Mutating a nanobody against a Bacillales antibiotic biosynthesis monooxygenase

The target was an antibiotic biosynthesis monooxygenase from Bacillales: MIIVHANLQIKPDQEEAFLREVKAVIEATRKEEGNLSYELKKSVDQEHHYTMIELWKDMEAAQSHNTSEHFASFVNQARSLLAAPMELNLYKAERIQL

The starting nanobody, numbered sequentially along its chain, was: QVQLQESGGGSVQAGGSLRLSCVASGSITKIRFMDWYRQAPGKQRELVAGISSDGDIAYGDFVKGRFTISRDNAKNTVYLQMDSLKPEDTAVYYCAAFVLTPLGLYGYYWGHGTQVTVSS

Backbone model:
């Protein structure tokens, strides 16, 4: 299983535009075969900070998303809305059964 | 593993011109797009210009035809021709790129920046 954290710092005056732009990539991503979860989370104590928390079946699924047109389109549209560079962190993980 | 190096910054009088260059090097399979951003002291970083591998170009609204972005794919290099420079163009200019590496993943990479100073 691959976990991805995409950290996004949004310009204060661009947050509404960002939330409109991100909706399309969320909807398209959740339709991808290897997507197990795709959730945008807002920080409660850092204003205008968001993390996309992603779960992928395997590296091939994560690579397919990362190279997809809907992700590239989102990155292209969002890069003028950011106050800092986007940060992508990938982890190999296994779910611990409880 | 991927490095971006800016050059061509400096000081110029208002109305003058500068040409910035940025070279991408290291473990590069493909560059999807390369961008110029700028940041003045106490200001947020803002997009100046961007160019995609397909040749699509975007400019920040403040550019108003004064700047021209271009690329040399053979050298993994992007250029910013800046004409009719104004004091408000004074900033650090950063190169950024969305790069596919041999790991089969795109990452976003930034240079260290080059200072542009426009005096009255």
């Amino acid at each position: 299983m691959i976990i991805v954290h995409a950290n996004l710092q949004i310009k204060p005056d661009q947050e509404e535009a960002f939330l409109r732009e991100v909706k399309a990539v969320i909807e398209a991503t959740r339709k991808e075969e290897g997507n197990l979860s795709y959730e945008l989370k807002k920080s409660v104590d850092q204003e205008h900070h968001y993390t996309m928390i992603e779960l992928w079946k395997d590296m091939e699924a994560a690579q397919s998303h990362n190279t997809s047109e809907h992700f590239a389109s989102f990155v292209n549209q969002a890069r003028s809305l950011l106050a800092a560079p986007m940060e992508l962190n990938l982890y190999k993980a296994e779910r611990i059964q409880l | 593993q991927v490095q971006l190096q800016e050059s061509g910054g400096g000081s110029v009088q208002a109305g003058g011109s500068l040409r910035l260059s940025c070279v991408a090097s290291g473990s590069i399979t493909k560059i999807r797009f390369m961008d110029w951003y700028r940041q003045a002291p106490g200001k947020q970083r803002e997009l100046v210009a961007g160019i995609s591998s397909d040749g699509d170009i975007a400019y920040g609204d403040f550019v108003k035809g004064r700047f021209t972005i271009s690329r040399d794919n053979a050298k993994n290099t992007v250029y910013l021709q800046m004409d009719s420079l104004k004091p408000e163009d004074t900033a650090v200019y950063y190169c950024a790129a969305f790069v596919l590496t041999p790991l089969g993943l795109y990452g976003y990479y930034w240079g260290h920046g080059t200072q542009v100073t426009v005096s009255s």

All structures and outcomes here came from computed predictions of the interface, and none was measured.

In the first step, Leu105Phe and Tyr106Gly, applied to the nanobody's CDR3, yielded a far looser predicted binder. Leu105 had rested against the target's Gln63, Asn66 and Leu90, while Tyr106 had lain along Asn66 and Thr67 and made a backbone hydrogen bond to Asn66. The variant could not be placed reliably on the target. A rigid ring may have fitted the leucine's site poorly, or glycine may have left the loop too flexible. The starting sequence remained the working design.

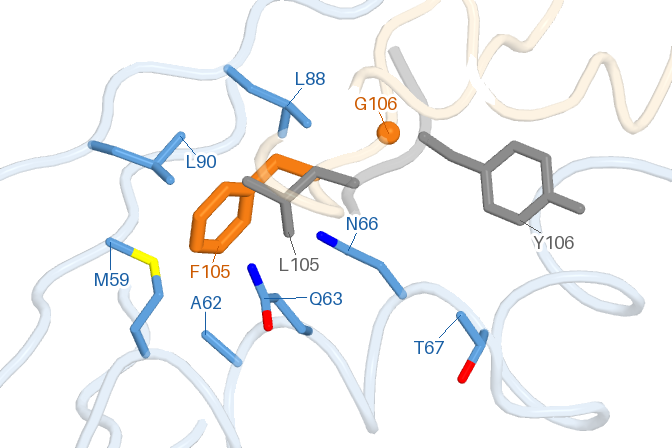
Leu105Phe and Tyr106Gly near target Gln63, Asn66, Thr67 and Leu90, with old side chains in gray, new ones in orange and target residues in blue. Here and below, any dashes link polar atoms that lie close in one sampled model; a bond that most other predictions lack is treated as absent in the text.

Asp35Asn in CDR1, with Gly50Leu in CDR2, was predicted to make the nanobody stick much less tightly. Asp35 had formed a salt bridge with the target's Arg79, which Gly50 only grazed. No convincing complex emerged. An amide cannot replace the aspartate's charge, and a leucine might have crowded the arginine, so either mutation could have been responsible.

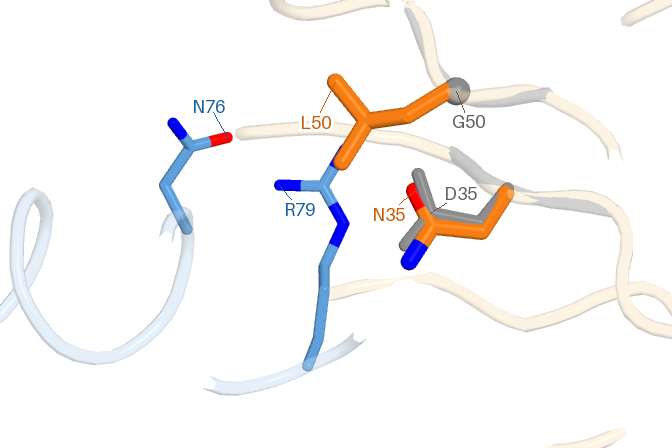
Asp35Asn and Gly50Leu near target Asn76 and Arg79, with the variant laid onto the earlier design's pose.

The Tyr108Trp variant, in CDR3, was expected to be about as able to bind as the working design. The tyrosine had only brushed the target's Arg79 and Met86, whereas the larger indole lay against Val75, Arg79, Leu82, Pro85 and Met86. Elsewhere, the nanobody's Asp35 lost its packing against Arg79, as did Tyr106 against Asn66, which may have offset the gain. The mutation was not kept at this step.

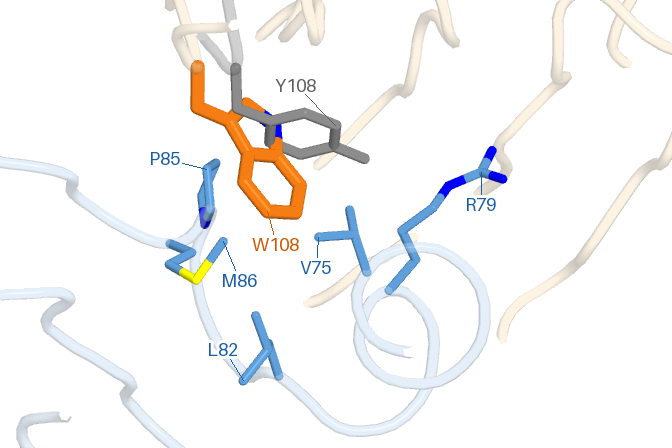
Tyr108Trp among target Val75, Arg79, Leu82, Pro85 and Met86.

Arg32Leu in CDR1, applied together with Tyr106Asp, yielded a binder computed to be roughly equivalent to the working design. The salt bridge from Arg32 to the target's Glu69 disappeared, leaving the leucine just within reach of Asn66, to which Asp106 hydrogen bonded. The nanobody shifted, gaining contacts that included a hydrogen bond from its Gln44 to the target's Gln9, but losing those from Tyr37 to the Arg79 backbone and from Leu103 to Gln63. It looked like an even trade, and the pair was set aside.

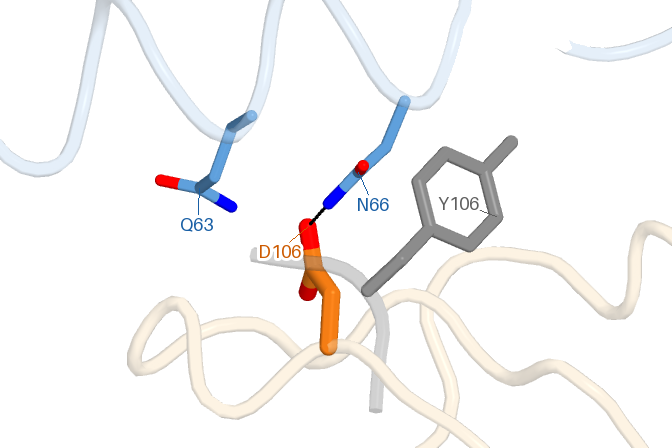
Tyr106Asp beside target Gln63 and Asn66, with the old binder laid onto the new pose.

Put simply, Leu100Asp in CDR3 made the modelled nanobody stick far less tightly. Leu100 had made only glancing contact with the target's Thr67, so the contacts did little to explain why the variant found no dependable pose. Perhaps the leucine supported the loop's shape, or a carboxylate was costly to shield from water there.

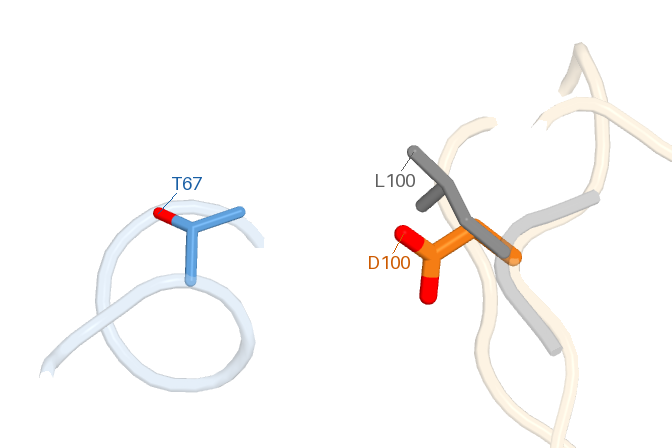
Leu100Asp next to target Thr67.

The variant with Phe98Leu and Tyr106Gln, both in CDR3, was predicted to be much less able to bind. Phe98 had sat against Phe71 and Val75, a hydrophobic patch on a target helix, and Tyr106 had covered Asn66 and Thr67. The new arrangement was too uncertain to read. Both mutations removed an aromatic ring, so lost packing surface was a plausible cause.

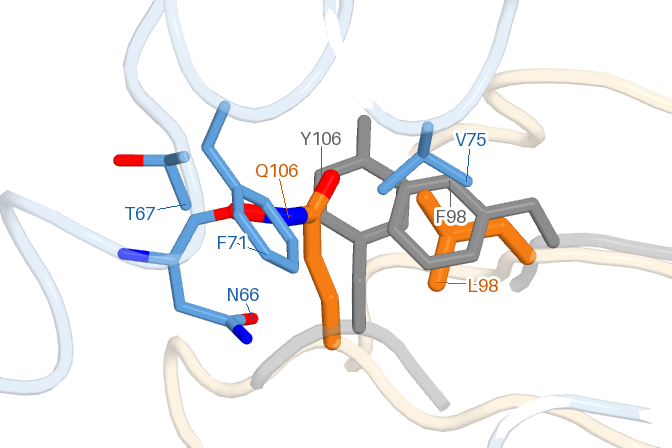
Phe98Leu and Tyr106Gln with target Asn66, Thr67, Phe71 and Val75.

Combining Asp35Asn with Tyr108Gly yielded a far looser binder in the prediction, with no trustworthy placement on the target. The pair removed both the charge facing the target's Arg79 and the ring that skimmed Arg79 and Met86. Both variants carrying Asn35 had now fared badly, which suggested that the salt bridge mattered, although neither tested that mutation alone.

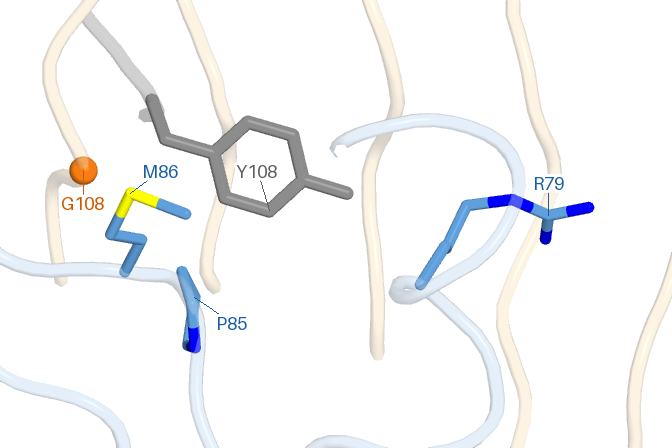
Tyr108Gly near target Arg79, Pro85 and Met86.

On its own, Arg32Leu was computed to make the nanobody stick much less tightly. It removed the partner of the target's Glu69, and the complex was no longer well defined, pointing to that salt bridge as an anchor for the starting pose. The same mutation had been tolerated alongside Tyr106Asp, possibly because that variant settled into a shifted pose with other contacts.

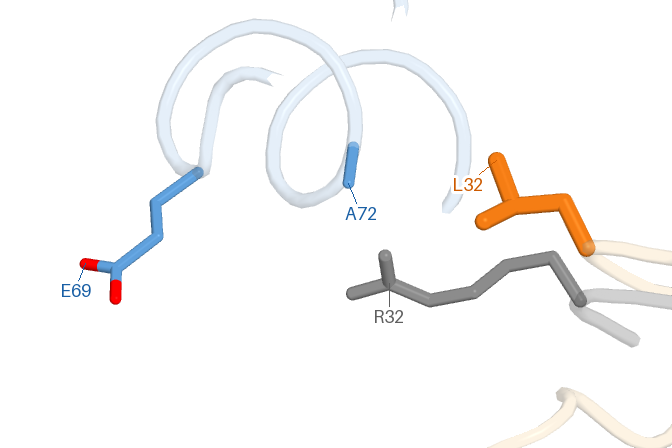
Arg32Leu beside target Glu69 and Ala72.

Arg32Tyr with Phe98Glu was expected to leave the nanobody less able to bind. Tyr32 exchanged the salt bridge for packing against the target's Ala72, Val75 and Asn76, while Glu98 scarcely reached Val75 and Arg79. The pose moved, bringing the nanobody's Tyr106 onto Phe71 but breaking the hydrogen bond from Tyr37 to the Arg79 backbone. A carboxylate was probably a poor match for the hydrophobic patch, though the lost arginine could also have contributed.

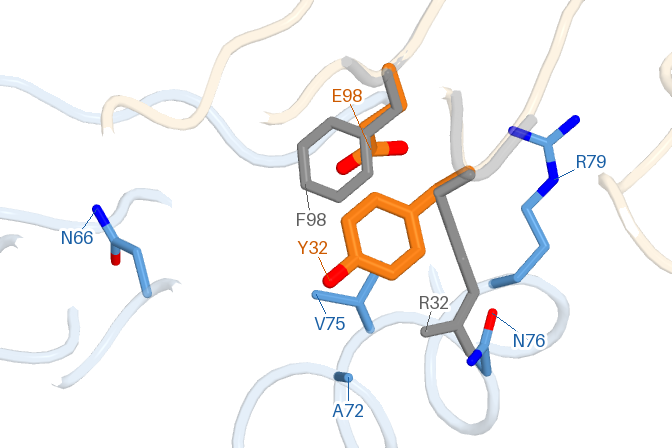
Arg32Tyr and Phe98Glu near target Ala72, Val75, Asn76 and Arg79, with the old binder laid onto the new pose.

Tyr106Ile and Tyr108Glu, applied to the still unchanged working design, yielded a much looser predicted binder. One ring had lain on the target's Asn66 and Thr67, and the other near Arg79 and Met86. With no credible pose for the variant, the cause was uncertain. Branched isoleucine may have distorted the loop, or glutamate may have been ill suited to the largely nonpolar surface around Met86.

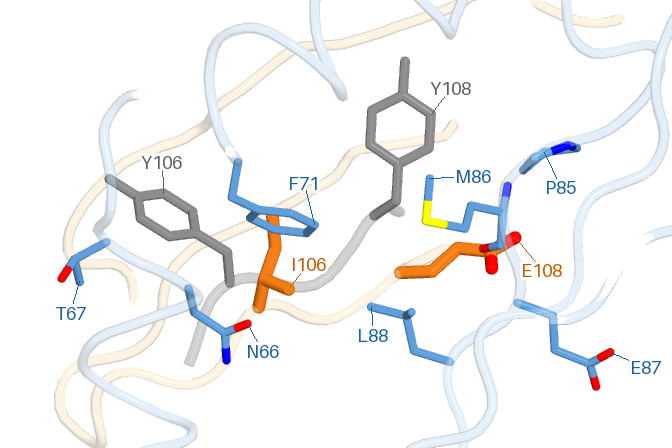
Tyr106Ile and Tyr108Glu with target Asn66, Thr67, Phe71 and Pro85 through Leu88.

Phe33Leu in CDR1, paired with Tyr106Pro, made the modelled nanobody stick far less tightly. Phe33 had spanned Val75, Asn76 and Arg79 on the target helix, a surface that leucine would probably cover less well. Proline restricts the backbone and has no amide hydrogen, so it could have disrupted the backbone hydrogen bond to Asn66. The variant gave no reliable structure in which to check either idea.

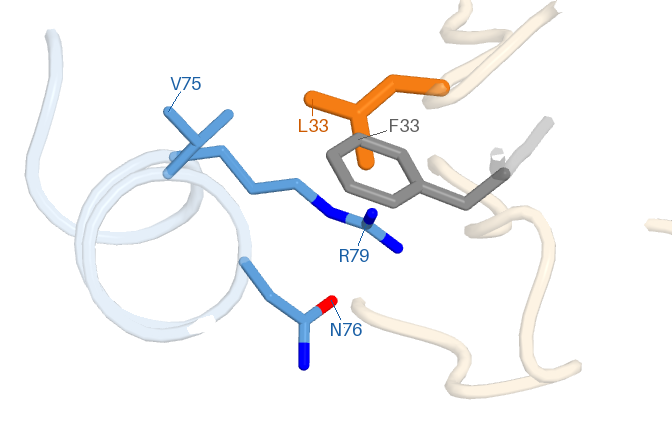
Phe33Leu against target Val75, Asn76 and Arg79.

The variant carrying Arg32Met and Tyr108Asn was predicted to be less able to bind. Met32 leaned on the target's Ala72 and Val75 instead of pairing with Glu69, and Asn108 hydrogen bonded to the backbone of Met86. As the pose shifted, the nanobody's Phe98 reached Leu88, but Phe33 left Asn76, and Asp35 and Tyr37 lost contacts with Arg79. The new interactions apparently did not repay those given up along the helix.

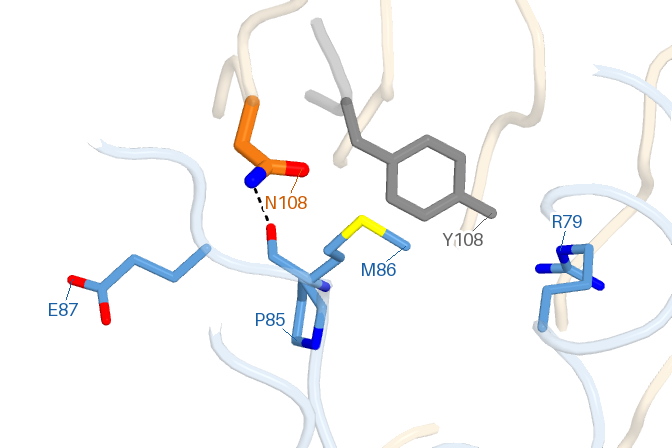
Tyr108Asn near target Arg79, Pro85, Met86 and Glu87.

Phe33Tyr and Tyr106Trp together yielded a binder computed to be far looser. Both new rings kept their predecessors' contacts, and Tyr33 added a hydrogen bond to the target's Asn76. Elsewhere, Asp35 lost its packing against Arg79, and Tyr37 traded its hydrogen bond to that residue for contact with Pro85. These modest changes did not readily explain so large a decline.

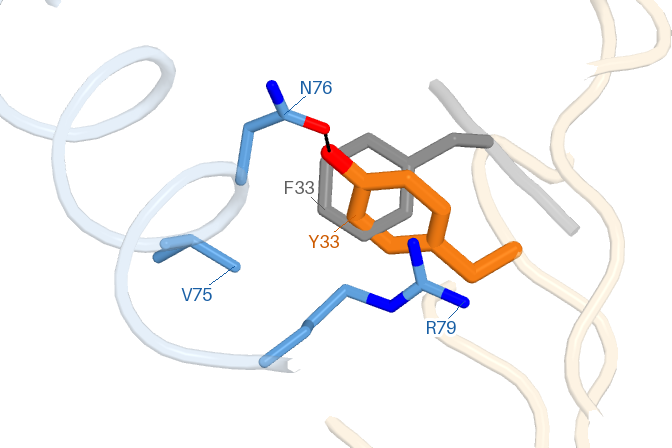
Phe33Tyr against target Val75, Asn76 and Arg79.

Put simply, Phe98Trp was predicted to make the nanobody stick more tightly. The indole kept the contacts with the target's Phe71 and Val75 and extended to Met86 and Leu88. Fuller coverage of this hydrophobic surface, between helix and strand, seemed to outweigh losing the hydrogen bond from Tyr37 to Arg79 and the packing of Tyr106 against Asn66. This variant became the working design.

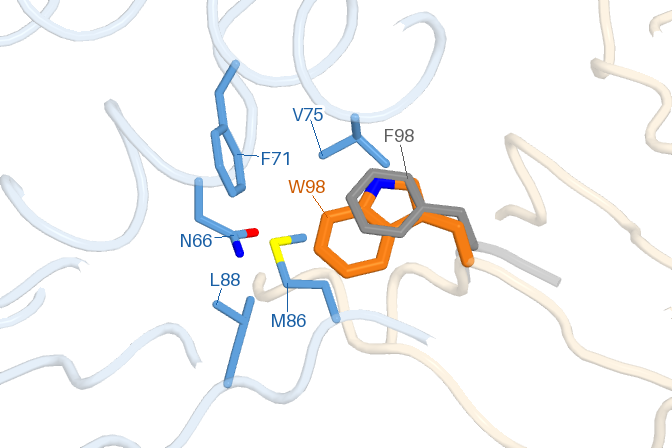
Phe98Trp among target Asn66, Phe71, Val75, Met86 and Leu88.

Adding Ala58Lys in CDR2 along with Tyr108Trp was expected to leave the new working design better able to bind. Ala58 had made no consistent contact, whereas the long lysine side chain lay against the target's Asn76. Tyr108, which in this background rested on Val75, gave way to an indole covering Val75, Arg79 and Met86. Since Tyr108Trp alone had been neutral earlier, the gain could have come from the lysine, from the tryptophan working better alongside Trp98, or from both. Both mutations were carried forward.

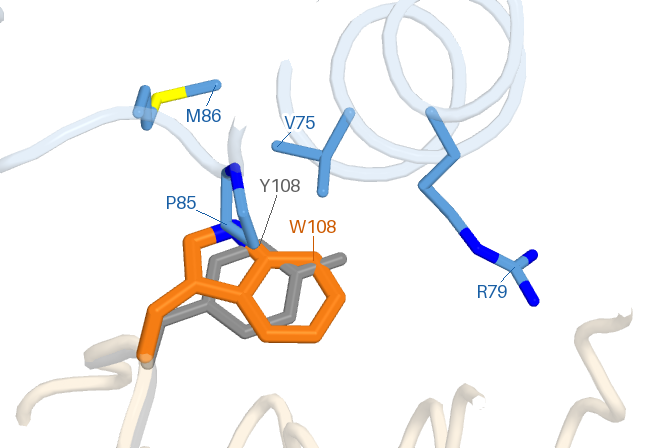
Tyr108Trp with target Val75, Arg79, Pro85 and Met86.

The reversion Trp98Phe, applied to this working design, yielded a looser predicted binder. Where the tryptophan had touched the target's Phe71, Val75 and Leu88, phenylalanine held only Val75. The nanobody's Phe33 and Lys58 also came away from Asn76, and new contacts from Gln44 to Lys11 and from Trp108 to Leu82 apparently did not compensate. The larger ring was thus favored in both backgrounds, and Trp98 stayed.

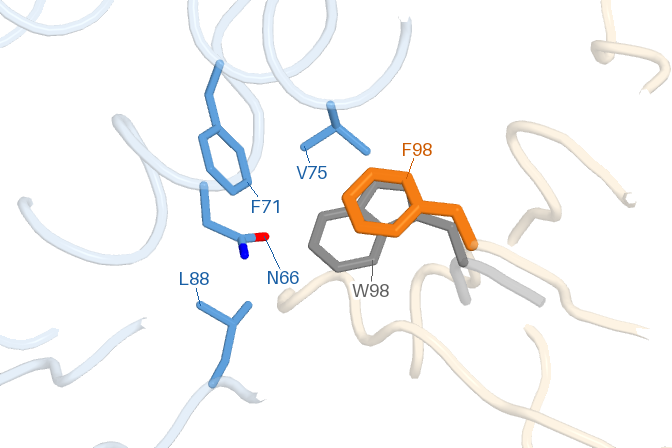
Trp98Phe near target Asn66, Phe71, Val75 and Leu88.

The best design overall carried Ala58Lys, Phe98Trp and Tyr108Trp. Its interface was modelled with confidence, and it was predicted to bind far better than the starting nanobody.

Its sequence was: QVQLQESGGGSVQAGGSLRLSCVASGSITKIRFMDWYRQAPGKQRELVAGISSDGDIKYGDFVKGRFTISRDNAKNTVYLQMDSLKPEDTAVYYCAAWVLTPLGLYGWYWGHGTQVTVSS

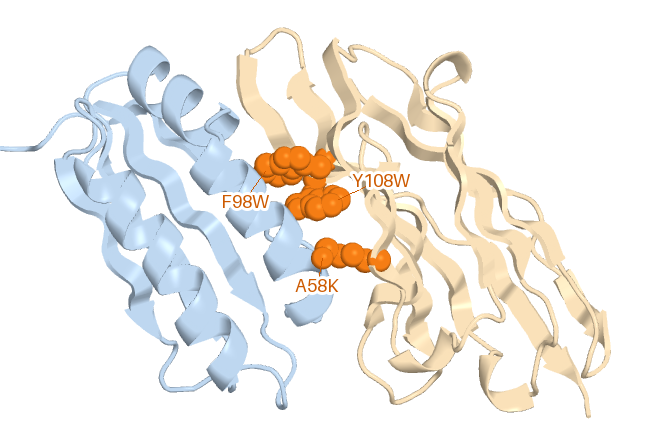
The whole final complex, with the target in pale blue, the nanobody in pale orange and the side chains that differ from the start as orange spheres.

The predictions favored a binder that covered the target's hydrophobic surface at Phe71, Val75, Met86 and Leu88 with large aromatic side chains. Tryptophan at nanobody position 98 had the clearest support, while tryptophan at 108 and lysine at 58 helped as a pair added to it. Around this core, the preferred design kept complementary charges, with Arg32 facing the target's Glu69 and Asp35 facing Arg79, and laid Phe33 across the helix between them. Its Leu103, Leu105 and Tyr106 held the target's Gln63, Asn66 and Thr67 through packing and backbone hydrogen bonds, and its framework residues Gln44, Leu47 and Trp110 rested on Pro12, Ser80 and Pro85, respectively.

The predictions disfavored replacing Arg32 with leucine alone or putting aspartate at position 100. Less certainly, because the mutations came in pairs, they argued against neutralizing Asp35, altering Phe33 or Leu105, placing a smaller or acidic residue at 98 or 108, and most replacements of Tyr106. On the whole, they favored enlarging the nonpolar contact while leaving the salt bridges in place.